# Substitutions in a helical minibinder against a PAAR domain-containing protein

The target was a PAAR domain-containing protein from Enterobacterales, and the starting design was an 87-residue minibinder. All structures, and every verdict on whether a substitution helped or hurt binding, were computed rather than measured.

Target sequence: MARALACLGDKTSYGEIISATATWLEGSKAIARTGDKASCSKCNGYFEILASAQDWAEEGKACAATGDRVRCRCPDHYVYGSATQSTSTGTVL

Starting design: MSKKDKVKRFSKRLKKLMKDFSIDTAEKKLNKIVDDEDFLSSTVKNMRKNIINSVKVWKKMGKSEKEIAKQFKKHLKNIIRVAKMHA

The two are predicted to dock like this:
Amino acid sequence: MARALACLGDKTSYGEIISATATWLEGSKAIARTGDKASCSKCNGYFEILASAQDWAEEGKACAATGDRVRCRCPDHYVYGSATQSTSTGTVL
Amino acid sequence: MSKKDKVKRFSKRLKKLMKDFSIDTAEKKLNKIVDDEDFLSSTVKNMRKNIINSVKVWKKMGKSEKEIAKQFKKHLKNIIRVAKMHA
């Protein structure tokens, strides 16, 4: 199943992606990866994205994709990637 | 021809493109190499589109041809890795 990669400013369950450090681009927007963060309006802070798209990995850091979790105190904080050309497929990790 | 042999051929063509990078022809050459293969996953095909867009963006940012070639090579190495993984 293809999952859209997530870019800077993309929505999450309780916030948005606030940093994106990959050199992969969707249009002019950078794609988020391991080490990047999203805001959480319920936890009032910025929290690590648990990126899982290993097929797009850069320097050993997977890219963030739709369905990836944001590691805040909320049990249900997920990323909703907006990319249309940059999609992750293949094996679940 | 085995998938392993097809991946080797694909990899060889991409490595040649890395070495012979020209900002004016890279899109056409990359598209042909990818379009010539019948075993590539949708992820690889999407990565091709992303790289072509990235070259256009990097040109607009004013990056030199040398800097663009470096990033192009990095992403083509990733395409090879993913093609092997998905083959």

The binder laid helices 3 and 4 across the target's loops. On helix 3, M47, N50 and I51 gathered around target W24, V57 rested on target L25, and N50 and N53 hydrogen-bonded to the neighbouring target backbone. On helix 4, H75 and N78 also met target W24, V82 lay against target D55, and K74 formed salt bridges with target E58 and E59. Each step was compared with the best design so far, the reference.

## Step 1: N78Q

The predicted outcome of N78Q was a gain in binding. Binder N78 had leaned on target W24 and hydrogen-bonded to the backbone of D55. Glutamine, a methylene longer, kept these contacts and also reached the backbone of target Q54. Binder R81 gave up its bonds to that same stretch, so glutamine was perhaps the better-placed partner. This variant became the reference.

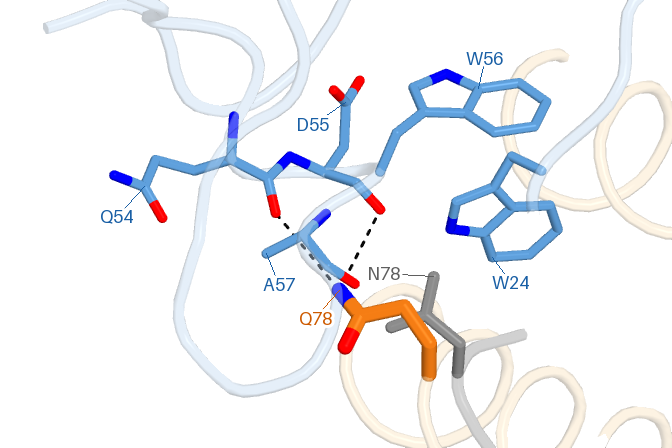
N78Q, with the old side chain in gray, the new one in orange, and target W24, Q54, D55, W56 and A57 in blue. Each close-up shows one of several predicted models, with close polar atoms joined by dashes; only those that persist from model to model count as bonds in the text.

## Step 2: K74D and H75L

The K74D/H75L variant was predicted to engage the target far less strongly than the reference. Binder K74 had paired with target E58 and E59, while H75 had touched target W24 and hydrogen-bonded to T23. The variant could not be placed reliably. Charge repulsion and a lost hydrogen bond were both plausible causes.

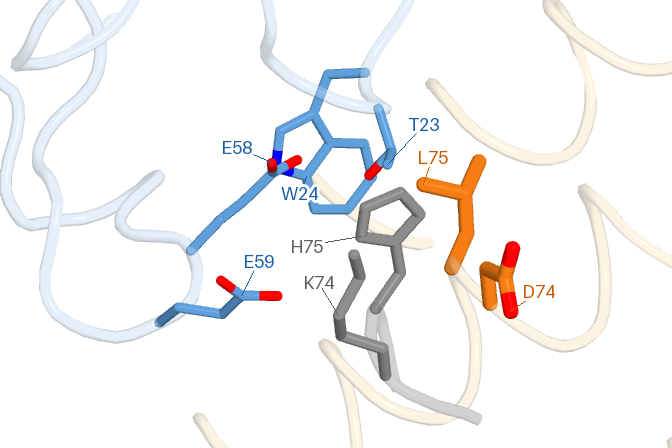
K74D and H75L beside target T23, W24, E58 and E59.

## Step 3: T43Y

T43Y undermined the modelled interaction. Threonine had sat against target D55 and hydrogen-bonded to T89. Tyrosine instead lay along target T87, S88 and T89, bonding to the backbone there, while binder K74 lost its salt bridge to target E58. The new contacts apparently did not repay what was lost.

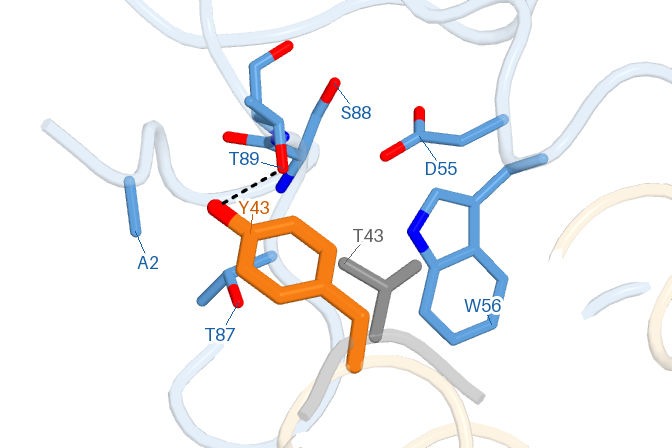
T43Y with target D55, W56, T87, S88 and T89.

## Step 4: N46H and Q71S

Together, N46H and Q71S produced a loss of predicted binding. Histidine hydrogen-bonded to target T87, which binder N46 had only grazed in the reference. On helix 4, the short serine gave up the packing and hydrogen bond that Q71 had made with target T23. That loss may have dominated, though the substitutions were not tested separately.

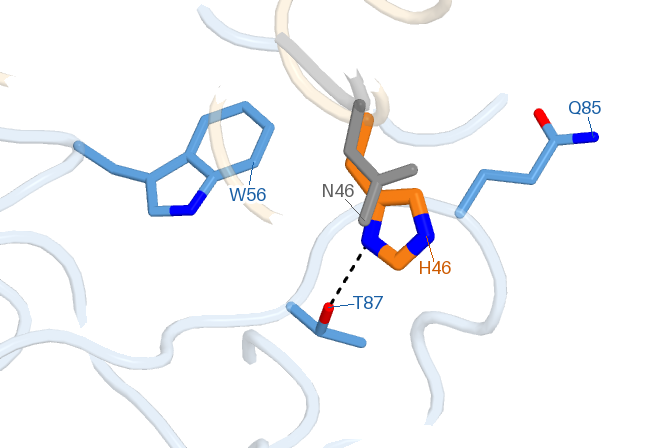
N46H near target W56, Q85 and T87.

## Step 5: N53S

The N53S variant was expected to hold the target less strongly than the reference did. Binder N53 had hydrogen-bonded to the backbone of target G27. No dependable pose emerged for the variant, but serine may simply have been too short to span that gap.

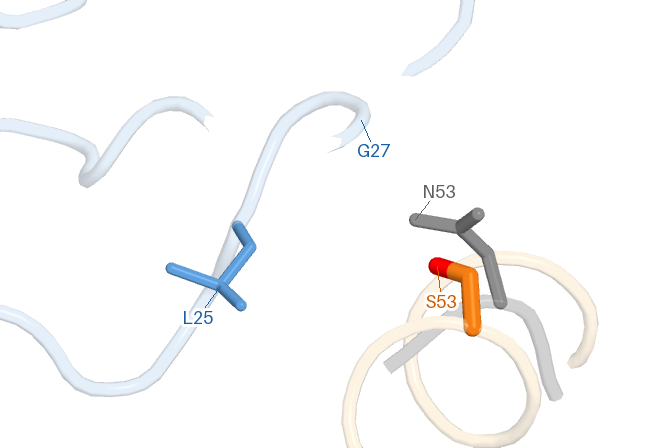
N53S beside target L25 and G27.

## Step 6: I51T and Q71L

With I51T and Q71L, the computed interaction was greatly reinforced. Threonine only brushed target W24, where isoleucine had packed, and leucine stayed against target T23 without glutamine's hydrogen bond. Nearby, binder S54 settled onto target L25 and binder H75 gained a bond to the T23 backbone, although K74 let go of target E58.

A smaller residue at 51 may have let the helices seat better, or a nonpolar one at 71 may have suited the methyl group of T23. Both substitutions joined N78Q in the reference.

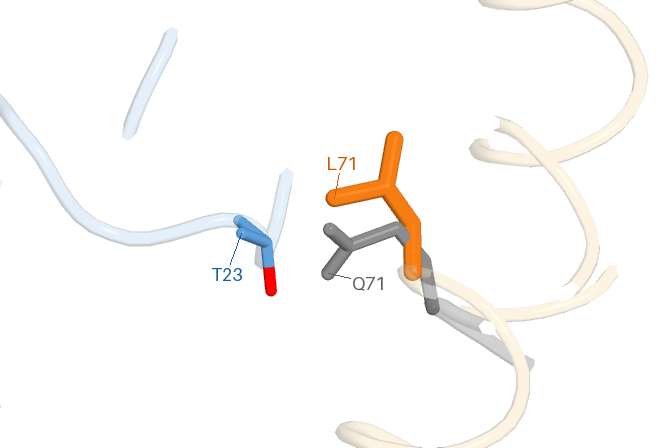
Q71L next to target T23.

## Step 7: M47R and H75D

The outcome of M47R with H75D was a large loss of predicted binding. Binder M47 had nestled against target W24 and W56, and H75 had hydrogen-bonded to both the side chain and backbone of target T23. The variant's position was uncertain, but burying either new charge beside tryptophan rings would probably be costly.

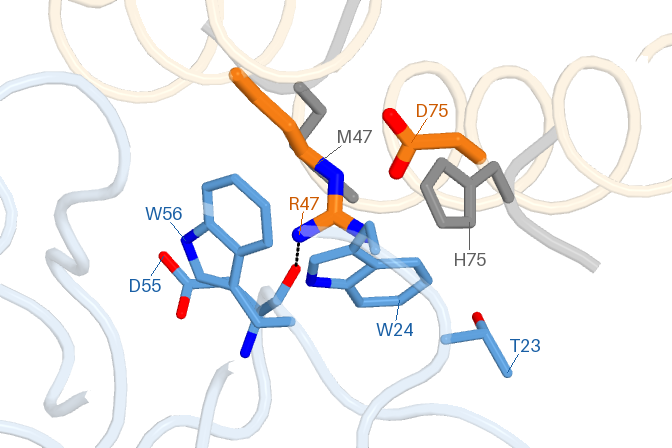
M47R and H75D with target T23, W24, D55 and W56.

## Step 8: T51I and H75L

In the prediction, the T51I/H75L variant engaged the target much more weakly than the reference. Isoleucine returned to target W24, and binder S54 came away from target L25. L75 still covered target T23 and W24, but its side chain could not replace histidine's hydrogen bonds. Either change could have hurt, despite a new contact between binder M85 and target L93.

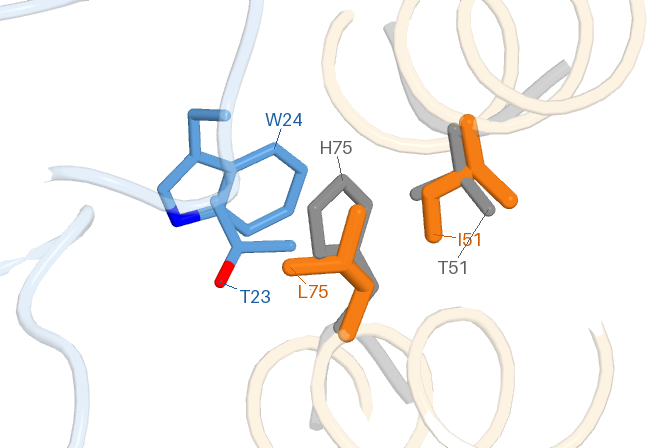
T51I and H75L beside target T23 and W24.

## Step 9: N53V

N53V severely undermined the predicted interaction. Valine scarcely reached target G27 and had no polar group to take over asparagine's bond to its backbone. Binder W58 also lost touch with target T23. Taken with N53S, this suggested that the position needed both the reach and the polarity of the amide.

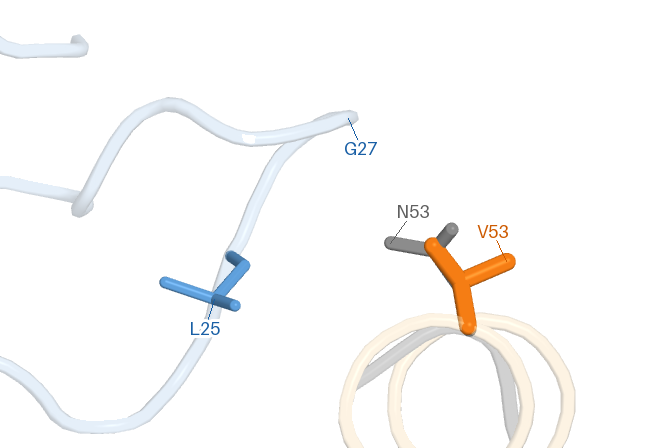
N53V with target L25 and G27.

## Step 10: N46Y and M47L

The computed result of N46Y and M47L was weaker binding. Tyrosine rested on target W56, which asparagine had only skimmed, and leucine kept methionine's partners, target W24 and W56. Binder Q78 and M85 picked up target W56 and L93 respectively, while binder W58 left target T23. These contacts did not readily explain the decline.

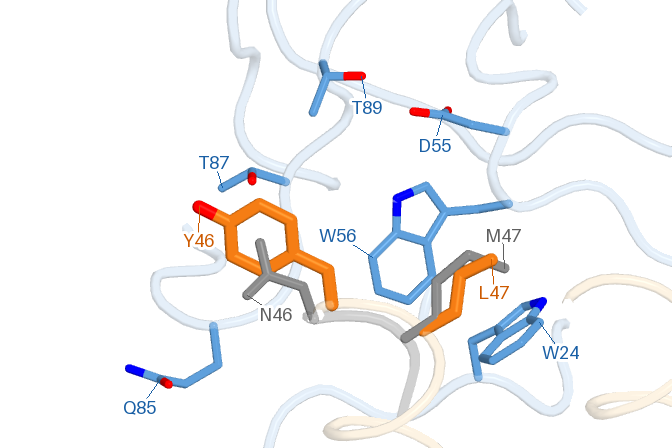
N46Y and M47L among target W24, D55, W56, Q85 and T87.

## Step 11: V82H

The V82H variant was predicted to bind less strongly than the reference. Histidine lay against target D55 as valine had, and binder N46 gained packing with target W56, so the contacts offered no clear cause. The larger, more polar ring may have fitted less comfortably.

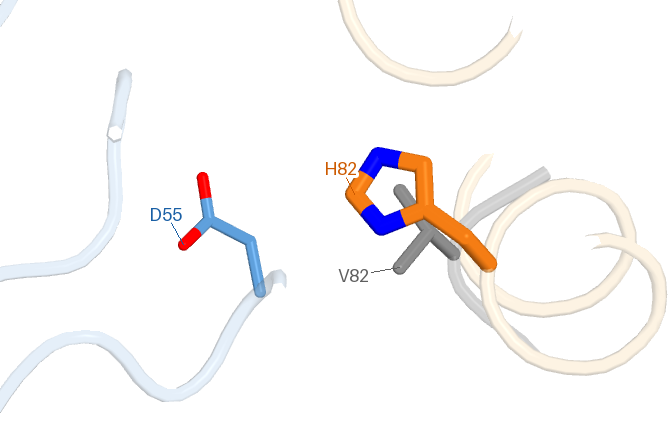
V82H next to target D55.

## Step 12: H75I

Owing to H75I, the modelled interaction was greatly weakened. Isoleucine preserved the packing against target T23 and W24 but none of the hydrogen bonds to T23. Binder Q78 also lost its bonds to the backbone of target Q54 and D55, and new ones from binder N46 and R81 did not compensate. This lone substitution suggested that hydrophobic bulk could not replace histidine's polar ring.

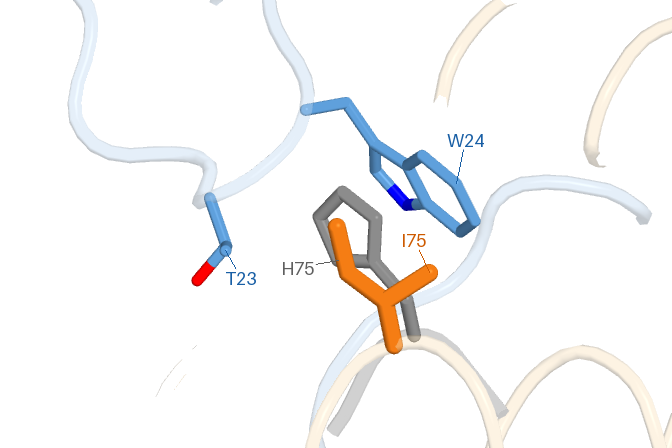
H75I beside target T23 and W24.

## Step 13: V57L

V57L led to a loss of computed binding. Both side chains rested on target L25, but with leucine present, binder S54, a helical turn away, no longer did. The longer side chain may have propped helix 3 away from the loop.

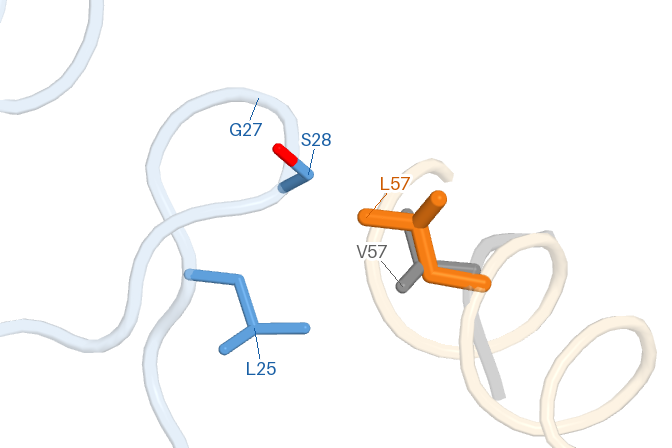
V57L with target L25, G27 and S28.

## Step 14: H75N

The H75N variant was expected to engage the target far more weakly than the reference. It gave no trustworthy pose to compare with histidine's hold on target T23 and W24. Asparagine can hydrogen-bond but is smaller and has no ring, so polarity alone seemed no more adequate than bulk alone.

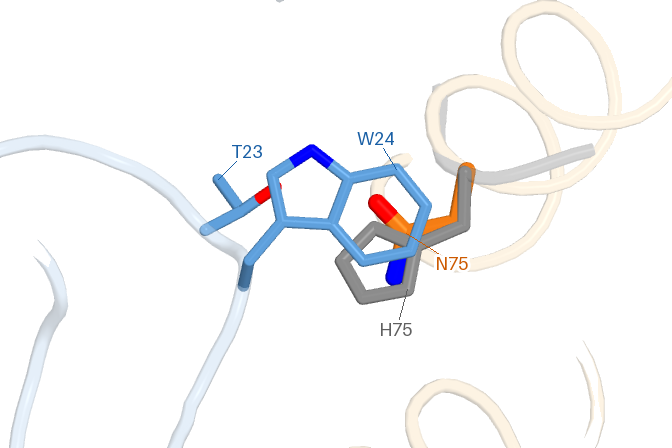
H75N, with the variant laid onto the earlier design's pose, beside target T23 and W24.

## Step 15: N50T and T51Y

N50T and T51Y together sharply undermined the predicted interaction. T50 retained asparagine's contacts with target W56 and S86 but lost the packing on W24 and the bond to the L25 backbone, which binder S54 now bonded instead. Y51, for all its size, hardly met target W24, and binder H75 lost its bond to the T23 backbone. Shorter reach at 50 or crowding at 51 could have been responsible.

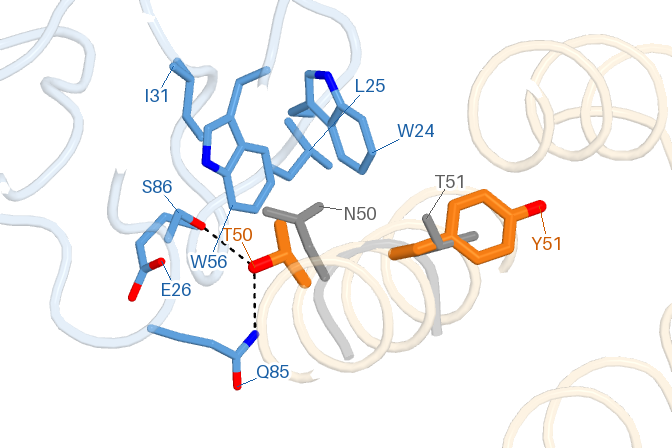
N50T and T51Y among target W24, L25, W56 and S86.

## Step 16: K74E and Q78F

The predicted outcome of K74E with Q78F was a large drop in binding. Binder K74 had formed a salt bridge with target E59, and Q78 had bonded to the backbone of target Q54 and D55. With no reliable placement of the variant, only chemistry offered a guide: glutamate would face a like charge, and phenylalanine could not supply those hydrogen bonds.

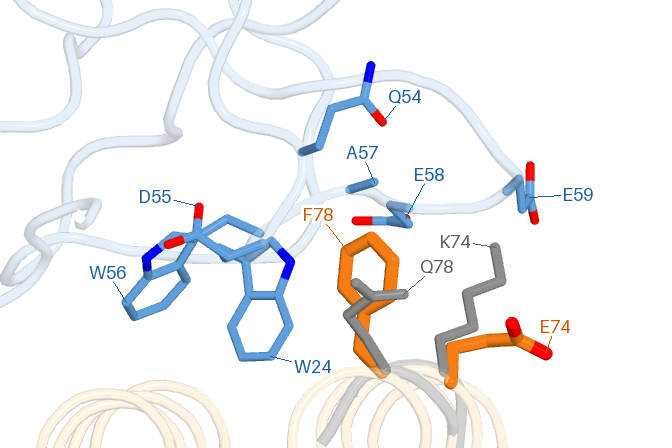
K74E and Q78F, with the variant laid onto the earlier design's pose, near target W24, Q54, D55, E58 and E59.

## Step 17: T43S and L71M

The T43S/L71M variant was predicted to engage the target more strongly than the reference. Serine gave up threonine's contact with target D55 and only brushed T89, while methionine took leucine's place against target T23. Binder K74 now packed against target E58 and E59, and H75 added a bond to the backbone of target W24. The smaller serine or the more flexible methionine may have let helix 4 settle better. Both were carried into the reference.

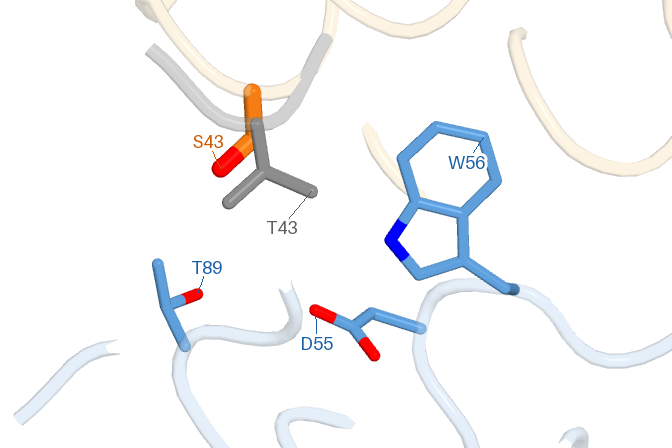
T43S near target D55, W56 and T89.

## Step 18: N53S and H75L

With N53S and H75L, the computed interaction was badly undermined. These replaced the side chains that had hydrogen-bonded to target G27, T23 and W24, and no convincing pose remained. The result agreed with the earlier single substitutions at both positions.

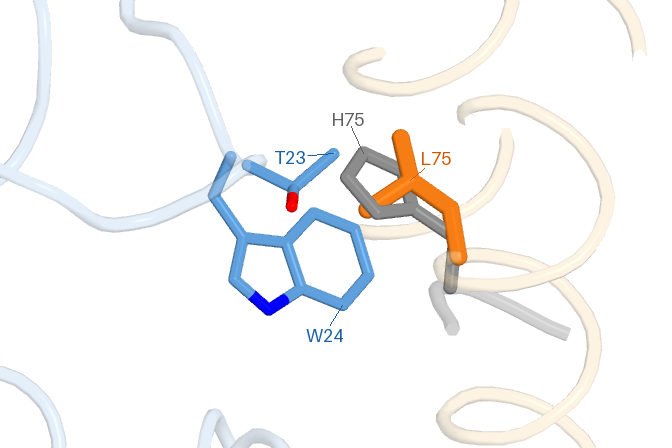
H75L with target T23 and W24.

## Step 19: I79A and M85Q

The outcome of I79A and M85Q was a loss of predicted binding. Alanine dropped isoleucine's light touch on target W24, whereas the binder's new glutamine packed against target L93, which methionine had barely reached. These modest changes explained little, though trimming I79 might have loosened the binder's own packing.

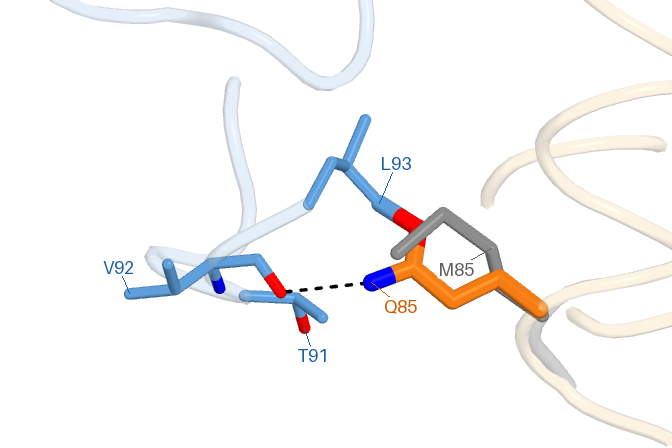
M85Q beside target T91, V92 and L93.

## What this target wants from a binder

The best design came from step 17. It differed from the start by T43S, I51T, Q71M and N78Q, and was predicted to bind far better, with a confidently modelled interface.

Final design: MSKKDKVKRFSKRLKKLMKDFSIDTAEKKLNKIVDDEDFLSSSVKNMRKNTINSVKVWKKMGKSEKEIAKMFKKHLKQIIRVAKMHA

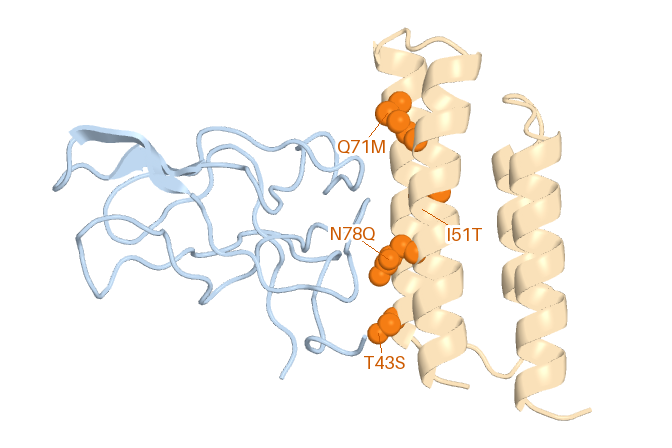
The whole final complex, with the target pale blue, the binder pale orange and the side chains that differ from the start as orange spheres.

The predictions favor a binder that surrounds target W24 while hydrogen-bonding to exposed loop backbone. Histidine at binder position 75 combines both jobs at target T23 and W24, and every variant lacking it fared far worse. Glutamine at 78 reaches the backbone of target Q54 and D55, and asparagines at 50 and 53 meet that of target L25 and G27. Around these, the models favor methionine at 47 against the target's tryptophans, compact valines at 57 and 82, and lysine at 74 facing its glutamates.

Small hydroxyl-bearing residues at 43 and 51 and a nonpolar one at 71 also appear favored. Their evidence comes from paired substitutions, however, as does that for 47, 50 and 74.

The predictions argue against trading backbone-binding side chains for hydrophobic or shorter ones, and against extra bulk at 43, 57 or 82. More tentatively, they disfavor an acid at 74 and new charges beside target W24.